The starting design is a nanobody modelled against a largely helical patch of proteasome assembly chaperone 4 from Torulaspora. All structures and binding outcomes here come from computation, and none has been measured.

Target: MSTRTVSHTVSSPVSSPIELIATLPTDPQSRKIPITVILGFKTVEDEEPMSLASYHYAIPYRDTDQVVSTPLLDTNNDWIRDITRQVATIMCKKFHKPCYVGWSNALGQHTTPDQLFVVKNCIEFINDQLNK

Starting nanobody: QVQLVESGGGLVQAGGSLRLSCAASGRTFSRYSMAWFRQAPGKEREFVAAVDVFDDTDYADSVKGRFTISRDNAKNTVFLQMNSLKPEDTAVYYCAAGSLDVTDYREENMDYWGQGTQVTVSS

A model of the two together, with the target as the first chain:
Amino acid sequence: MSTRTVSHTVSSPVSSPIELIATLPTDPQSRKIPITVILGFKTVEDEEPMSLASYHYAIPYRDTDQVVSTPLLDTNNDWIRDITRQVATIMCKKFHKPCYVGWSNALGQHTTPDQLFVVKNCIEFINDQLNK
Amino acid sequence: QVQLVESGGGLVQAGGSLRLSCAASGRTFSRYSMAWFRQAPGKEREFVAAVDVFDDTDYADSVKGRFTISRDNAKNTVFLQMNSLKPEDTAVYYCAAGSLDVTDYREENMDYWGQGTQVTVSS
């Protein structure tokens, strides 16, 4: 298989846990196969159907460290828009691969954690997975 | 929202060293990518060095191996250690802060700027 799918839960002392589902190239040297990540707060129970609130695409620009990115599904929720863009952009720069990142639910009654905390946990998890 | 104040500039002989500091106000310093830029007389402001929120660094080719950027989040300070200084390093050095996801360190992508500190390298 050219890809594999993994999941992870990011636990925070100040918010609902964040679920992360990632599809990764099995060859960590691949430049064509994207990293795809869907994030969202853990739902309590059975629940609402999952829907994307935001979806962002980022690619490396030619031979540079630059990243070009664009929303594929936009949102007027600043926190969701910003976290989705930040994870996509930073993943793309650090792993040098096309990246798709989505946020899978509205914030609802969830307390939002610090954006840096979310970004660091996502990047660390993906890095660990790519180095397996 | 964030104020940046540079210090440590001055006059130094070629081959010498200086250490620039940039103090930032605010508890959210750790969320910013930090960078140094410089502007020589009659030239455009150019990128010198950057350190992101993961402590990964990037340098302009003209300073690689001579300059080192670092950050101390406990002190809300970013540093630029400048060694083996050359007369062409003479410039006003500016500290800048940008969003944690800045990947292209250009002037227009940075959100906050310091007032600058003069570095003069005599031959």

Numbering is sequential along each chain, not by an antibody scheme. In CDR2, Phe54 lies against target Ile90, Lys94, Val119, Lys120 and Ile123, while Asp52 and Asp56 form salt bridges with target Lys94. In CDR3, Leu100 rests on target Gln86 and Ile90, and Asp101 pairs with target Arg85. CDR1 adds a salt bridge from Arg31 to target Asp114. Each trial modifies the template, the best design so far.

Trial 1 combines Arg31Phe, Phe54Leu and Leu100Ile, and underperforms in silico. Position 31 trades its salt bridge for packing on target Gln115, the smaller Leu54 reaches only target Ile90 and Lys120, and Ile100 keeps leucine's contacts. Any of the three could contribute, and none is kept.

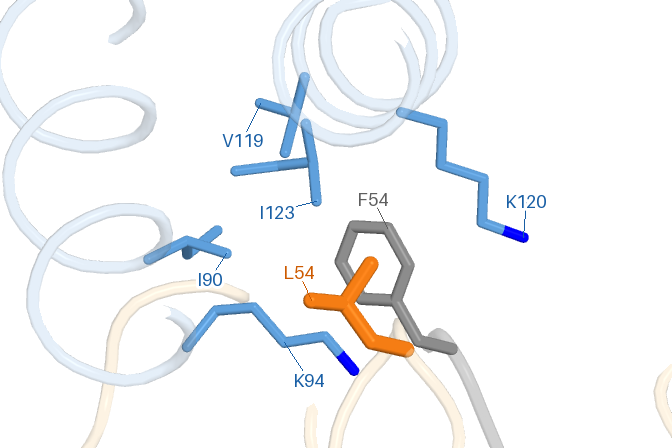
Phe54Leu near target Ile90, Lys94 and Lys120, with the old side chain gray, the new one orange and target residues blue. Only one of the repeated predictions is pictured each time, with dashes for its possible hydrogen bonds; the text follows the consensus of the predictions, so the two can differ.

Trial 2, Thr103Gln, is predicted to bind worse. Glutamine retains threonine's contacts and adds a hydrogen bond to the backbone of target Val67, but binder Phe54 loses target Ile123. Accommodating a longer polar side chain may cost more than the bond returns.

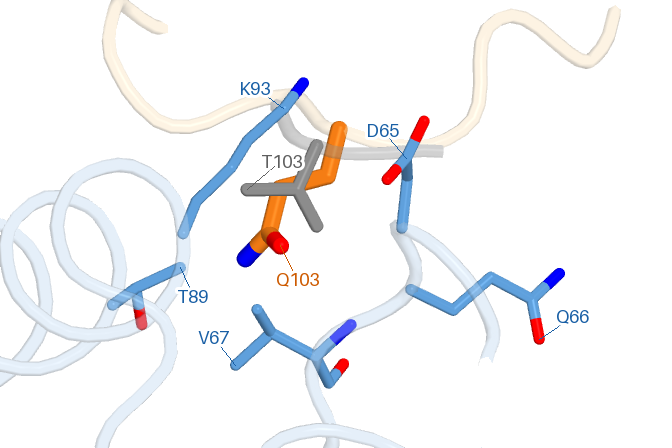
Thr103Gln beside target Val67, Thr89 and Lys93.

In trial 3, Arg31Lys, Phe54Leu and Asp111Ala are predicted to be tolerated, without gain, so the template stands. Lysine preserves the bridge to target Asp114, and position 111 has no lasting target contact. Leu54 sheds the same contacts as before, hinting that trial 1 suffered from its other replacements.

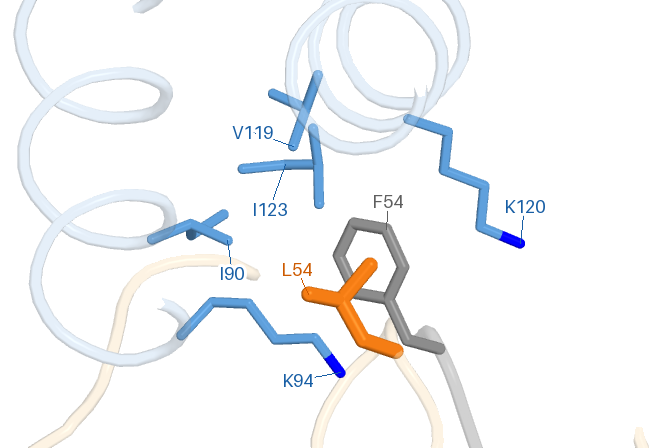
Phe54Leu among target Ile90, Val119, Lys120 and Ile123.

Trial 4 brings Val53Ile, Ser99Ala and Asp101Phe, and is predicted to be highly damaging. No reliable pose emerges, so new contacts cannot be read. One plausible cause is that phenylalanine cannot replace aspartate's charge pairing with target Arg85.

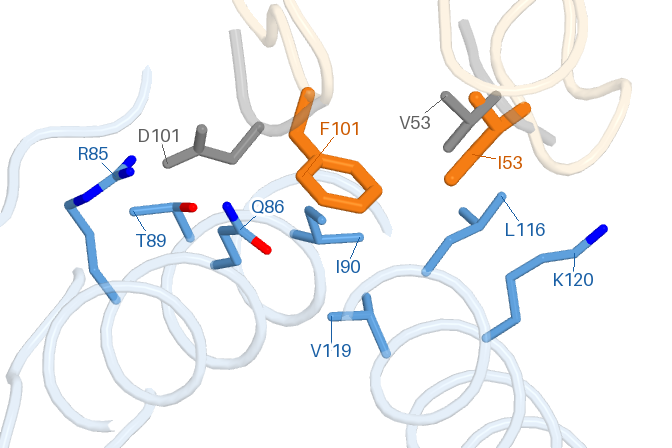
Asp101Phe and Val53Ile with target Arg85, Gln86, Leu116 and Lys120.

With Val53Phe, Asp101Ser and Asp104Asn, trial 5 underperforms severely in silico. The nanobody again cannot be placed with confidence. In the template, these positions meet target Leu116, Arg85 and Gln66, respectively. Like trial 4, this one both enlarges Val53 and removes Asp101, leaving the two effects entangled.

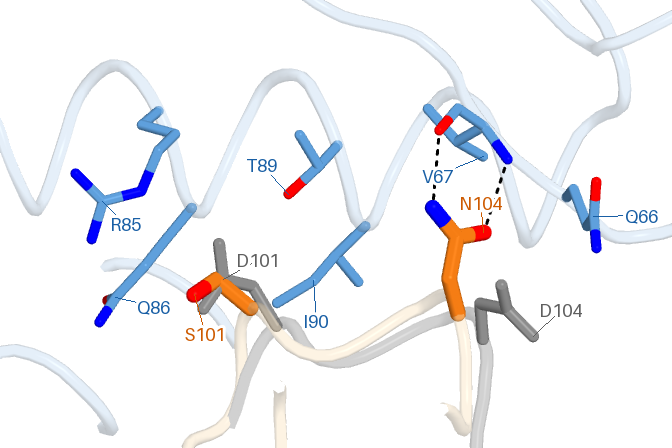
Asp101Ser and Asp104Asn with target Gln66, Arg85 and Gln86.

Trial 6, Asp58Glu, is predicted to stabilize the complex. The aspartate sat near the like charge of target Asp65 with no compensating partner. Glutamate remains near it but also forms a salt bridge with target Lys93, probably made easier by its extra methylene. Binder Thr103 gains a backbone hydrogen bond to the same lysine. This design becomes the template.

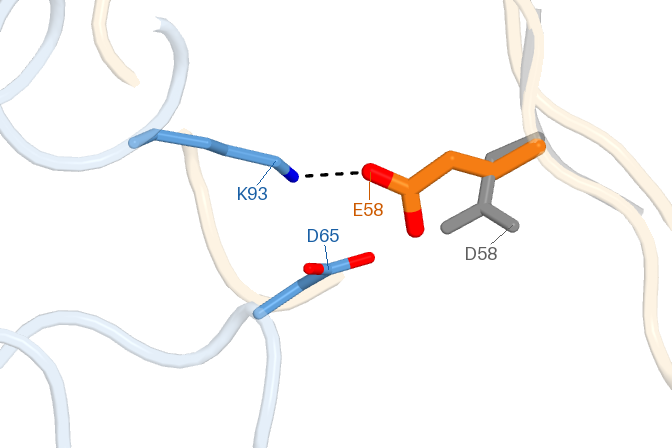
Asp58Glu beside target Asp65 and Lys93.

Trial 7 introduces Arg31Tyr, Gly98Ala and Leu100Phe, and outperforms the template in silico. Where the template's Leu100 touched target Gln86 and Val119, phenylalanine also covers Ile90, Gln115 and Leu116. Tyr31 exchanges the salt bridge to target Asp114 for a hydrogen bond and leans on target Leu116, while Ala98 has no steady contact. A broad ring on a mostly hydrophobic surface is the likeliest benefit, though it is not tested alone. All three replacements carry forward.

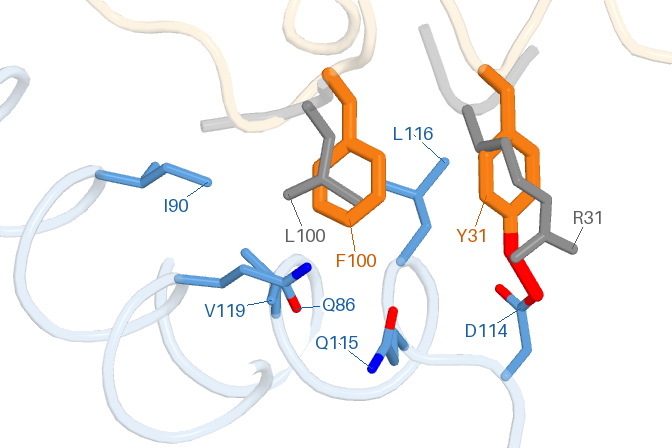
Leu100Phe and Arg31Tyr against target Ile90, Asp114, Leu116 and Val119.

In trial 8, Ser33Asn, Thr103Val and Asp111Ser are together predicted to be advantageous. Valine resembles threonine with a methyl in place of the hydroxyl. It keeps target Ile90 and Lys93 and trades target Thr89 for Val67, nonpolar company that may suit it. Positions 33 and 111 make no persistent target contact, but indirect effects remain possible. The template takes all three.

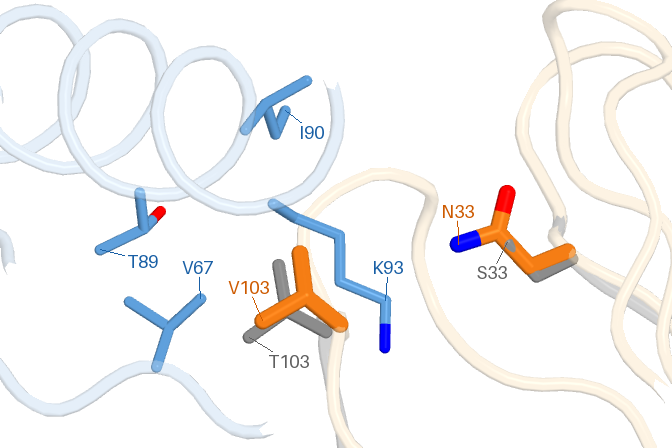
Thr103Val and Ser33Asn with target Val67, Ile90 and Lys93.

Trial 9, with Tyr31Val, Phe54Tyr and Val103Glu, is predicted to bind far worse and yields no trustworthy pose. Judging from the template, it adds a hydroxyl near target Ile90 and Ile123 and a charge near target Val67, both potentially costly to shield from water.

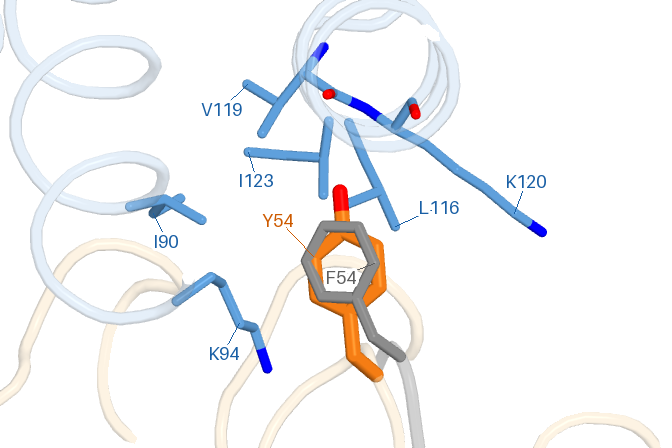
Phe54Tyr with target Ile90, Lys94, Lys120 and Ile123.

Tyr31Trp, Asp56Glu and Asp101Ser, in trial 10, are predicted to destabilize the complex greatly. Glu56 still pairs with target Lys94, and Trp31 keeps its packing but not the hydrogen bond. Ser101 gives up both the bridge to target Arg85 and a hydrogen bond to target Gln86, making it the leading suspect, although binder Phe54 also slips off target Ile90.

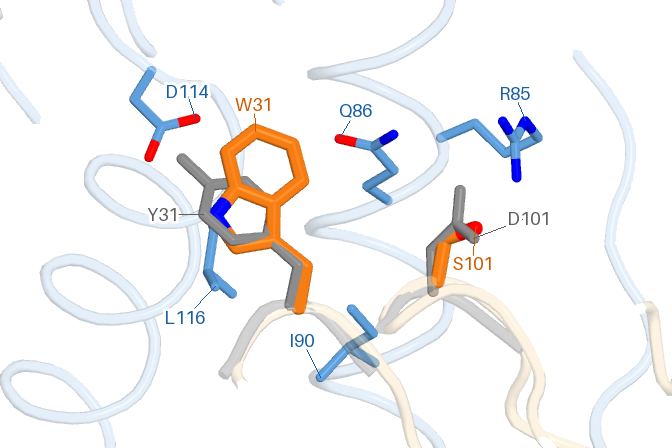
Asp101Ser and Tyr31Trp near target Arg85, Gln86, Asp114 and Leu116.

Trial 11, Tyr31Ser, performs on a par with the template in silico. Serine loses the hydrogen bond to target Asp114 and only grazes target Leu116. Tyrosine stays, but its contacts appear to be worth less than the structure suggests.

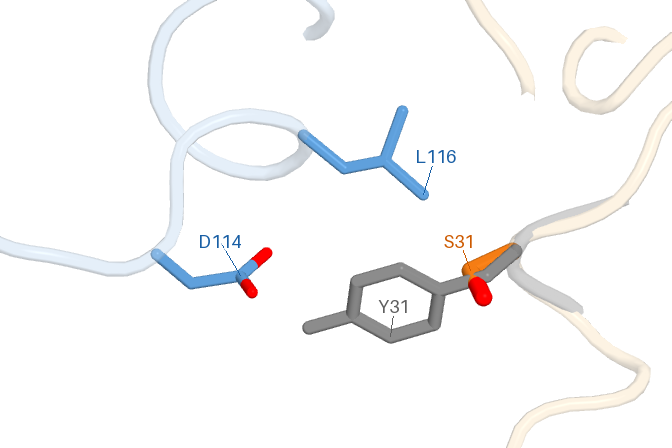
Tyr31Ser beside target Asp114 and Leu116.

Trial 12 joins Val53Ile, Phe54Tyr and Asp101Thr, and predicted binding is much worse. Ile53 still touches target Lys120 but lacks the backbone hydrogen bond. Tyr54 loses target Ile90 and Lys120, and Thr101 forfeits the polar links to target Arg85 and Gln86. Packing and charge pairing suffer together, so blame cannot be divided.

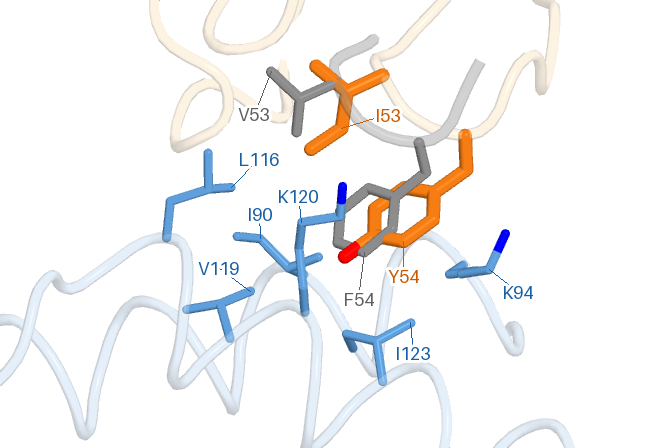
Phe54Tyr and Val53Ile among target Ile90, Lys94, Lys120 and Ile123.

In trial 13, Asp56Tyr is predicted to be damaging. The ring lies against target Lys94 where the carboxylate formed a salt bridge, and binder Val53 loses its hold on target Lys120. This single replacement suggests that charge serves position 56 better than bulk.

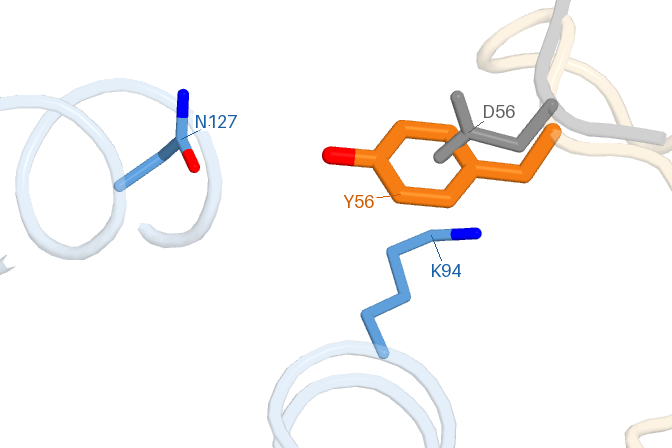
Asp56Tyr near target Lys94 and Asn127.

Trial 14 makes Phe54Leu, Glu58Asp and Phe100Ile, and underperforms by a wide margin in silico. Ile100 loses target Gln115, Leu116 and Val119, Leu54 retains only target Lys120, and binder Asp52 parts from target Lys94. Asp58 does reach target Lys93 this time, so removing both aromatic rings is the more likely cause.

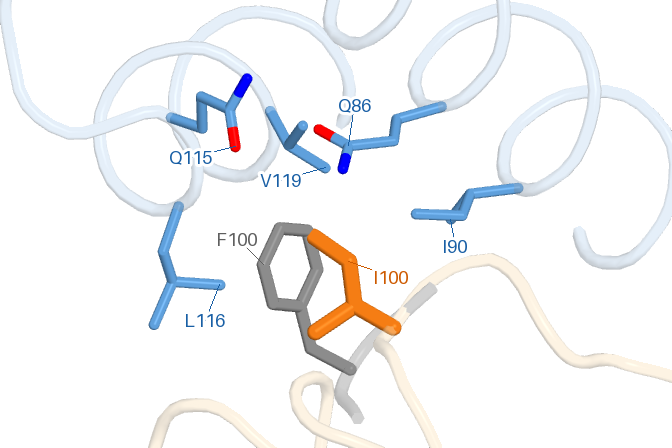
Phe100Ile with target Gln86, Ile90, Gln115, Leu116 and Val119.

Trial 15, Tyr31Asn, is predicted to be tolerated, leaving the template unchanged. Asparagine touches target Leu116 without bonding to target Asp114, further evidence that this hydrogen bond is dispensable.

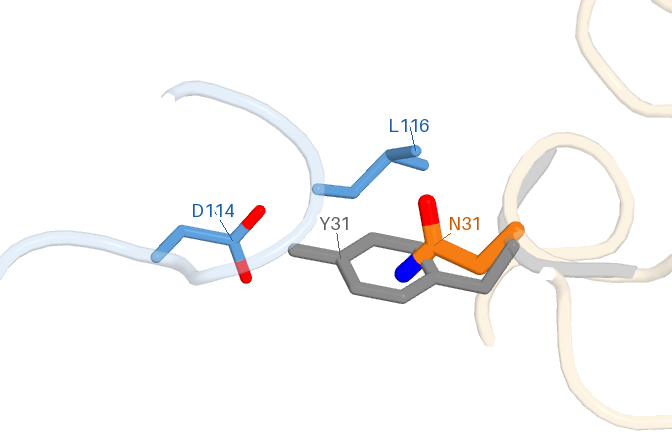
Tyr31Asn beside target Asp114 and Leu116.

In trial 16, Tyr31Trp, Phe54Tyr and Glu58Asn are predicted to destabilize the complex markedly. Tyr54 gains a hydrogen bond to the backbone of target Lys120 but leaves target Ile90, and neutral Asn58 drops the bridge to target Lys93. Trp31 keeps its packing and loses only the seemingly dispensable bond, so the other two replacements look more responsible.

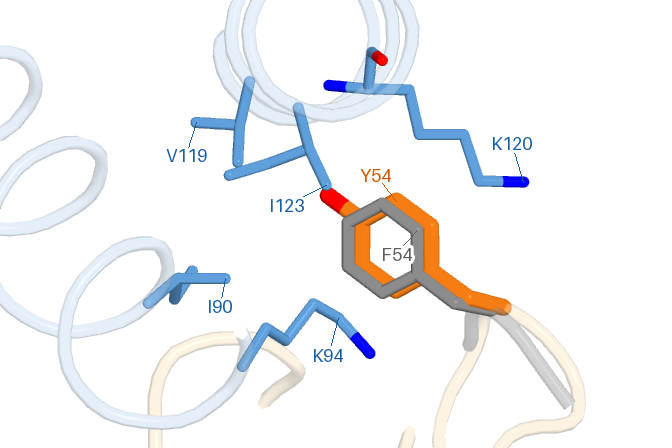
Phe54Tyr among target Ile90, Lys94, Lys120 and Ile123.

The best design is the one from trial 8, predicted to bind far better than the start and modelled with a confident interface. It carries Arg31Tyr, Ser33Asn, Asp58Glu, Gly98Ala, Leu100Phe, Thr103Val and Asp111Ser.

Final nanobody: QVQLVESGGGLVQAGGSLRLSCAASGRTFSYYNMAWFRQAPGKEREFVAAVDVFDDTEYADSVKGRFTISRDNAKNTVFLQMNSLKPEDTAVYYCAAASFDVVDYREENMSYWGQGTQVTVSS

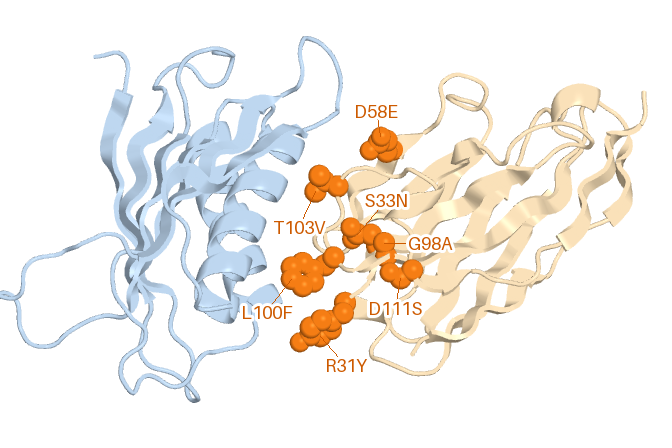
The whole final complex, with the target pale blue, the binder pale orange and side chains that differ from the start as orange spheres.

Against this target, the predictions favor a hydrophobic center bordered by acidic side chains. Phenylalanines at binder positions 54 and 100 cover the surface around target Ile90, Leu116, Val119 and Ile123, with compact valines at binder positions 53 and 103 alongside. Around them, Asp52 and Asp56 pair with target Lys94, Glu58 with target Lys93, and Asp101 with target Arg85. Binder position 31 is permissive, accepting tyrosine, serine or asparagine about equally.

The predictions disfavor glutamine at 103 and tyrosine at 56, each tested alone. They also argue against removing Asp101 or placing tyrosine at 54: every design that does so fares far worse in silico, although always alongside other replacements. In these models, an added hydrogen bond is no assurance of improvement when existing packing or a salt bridge is lost with it.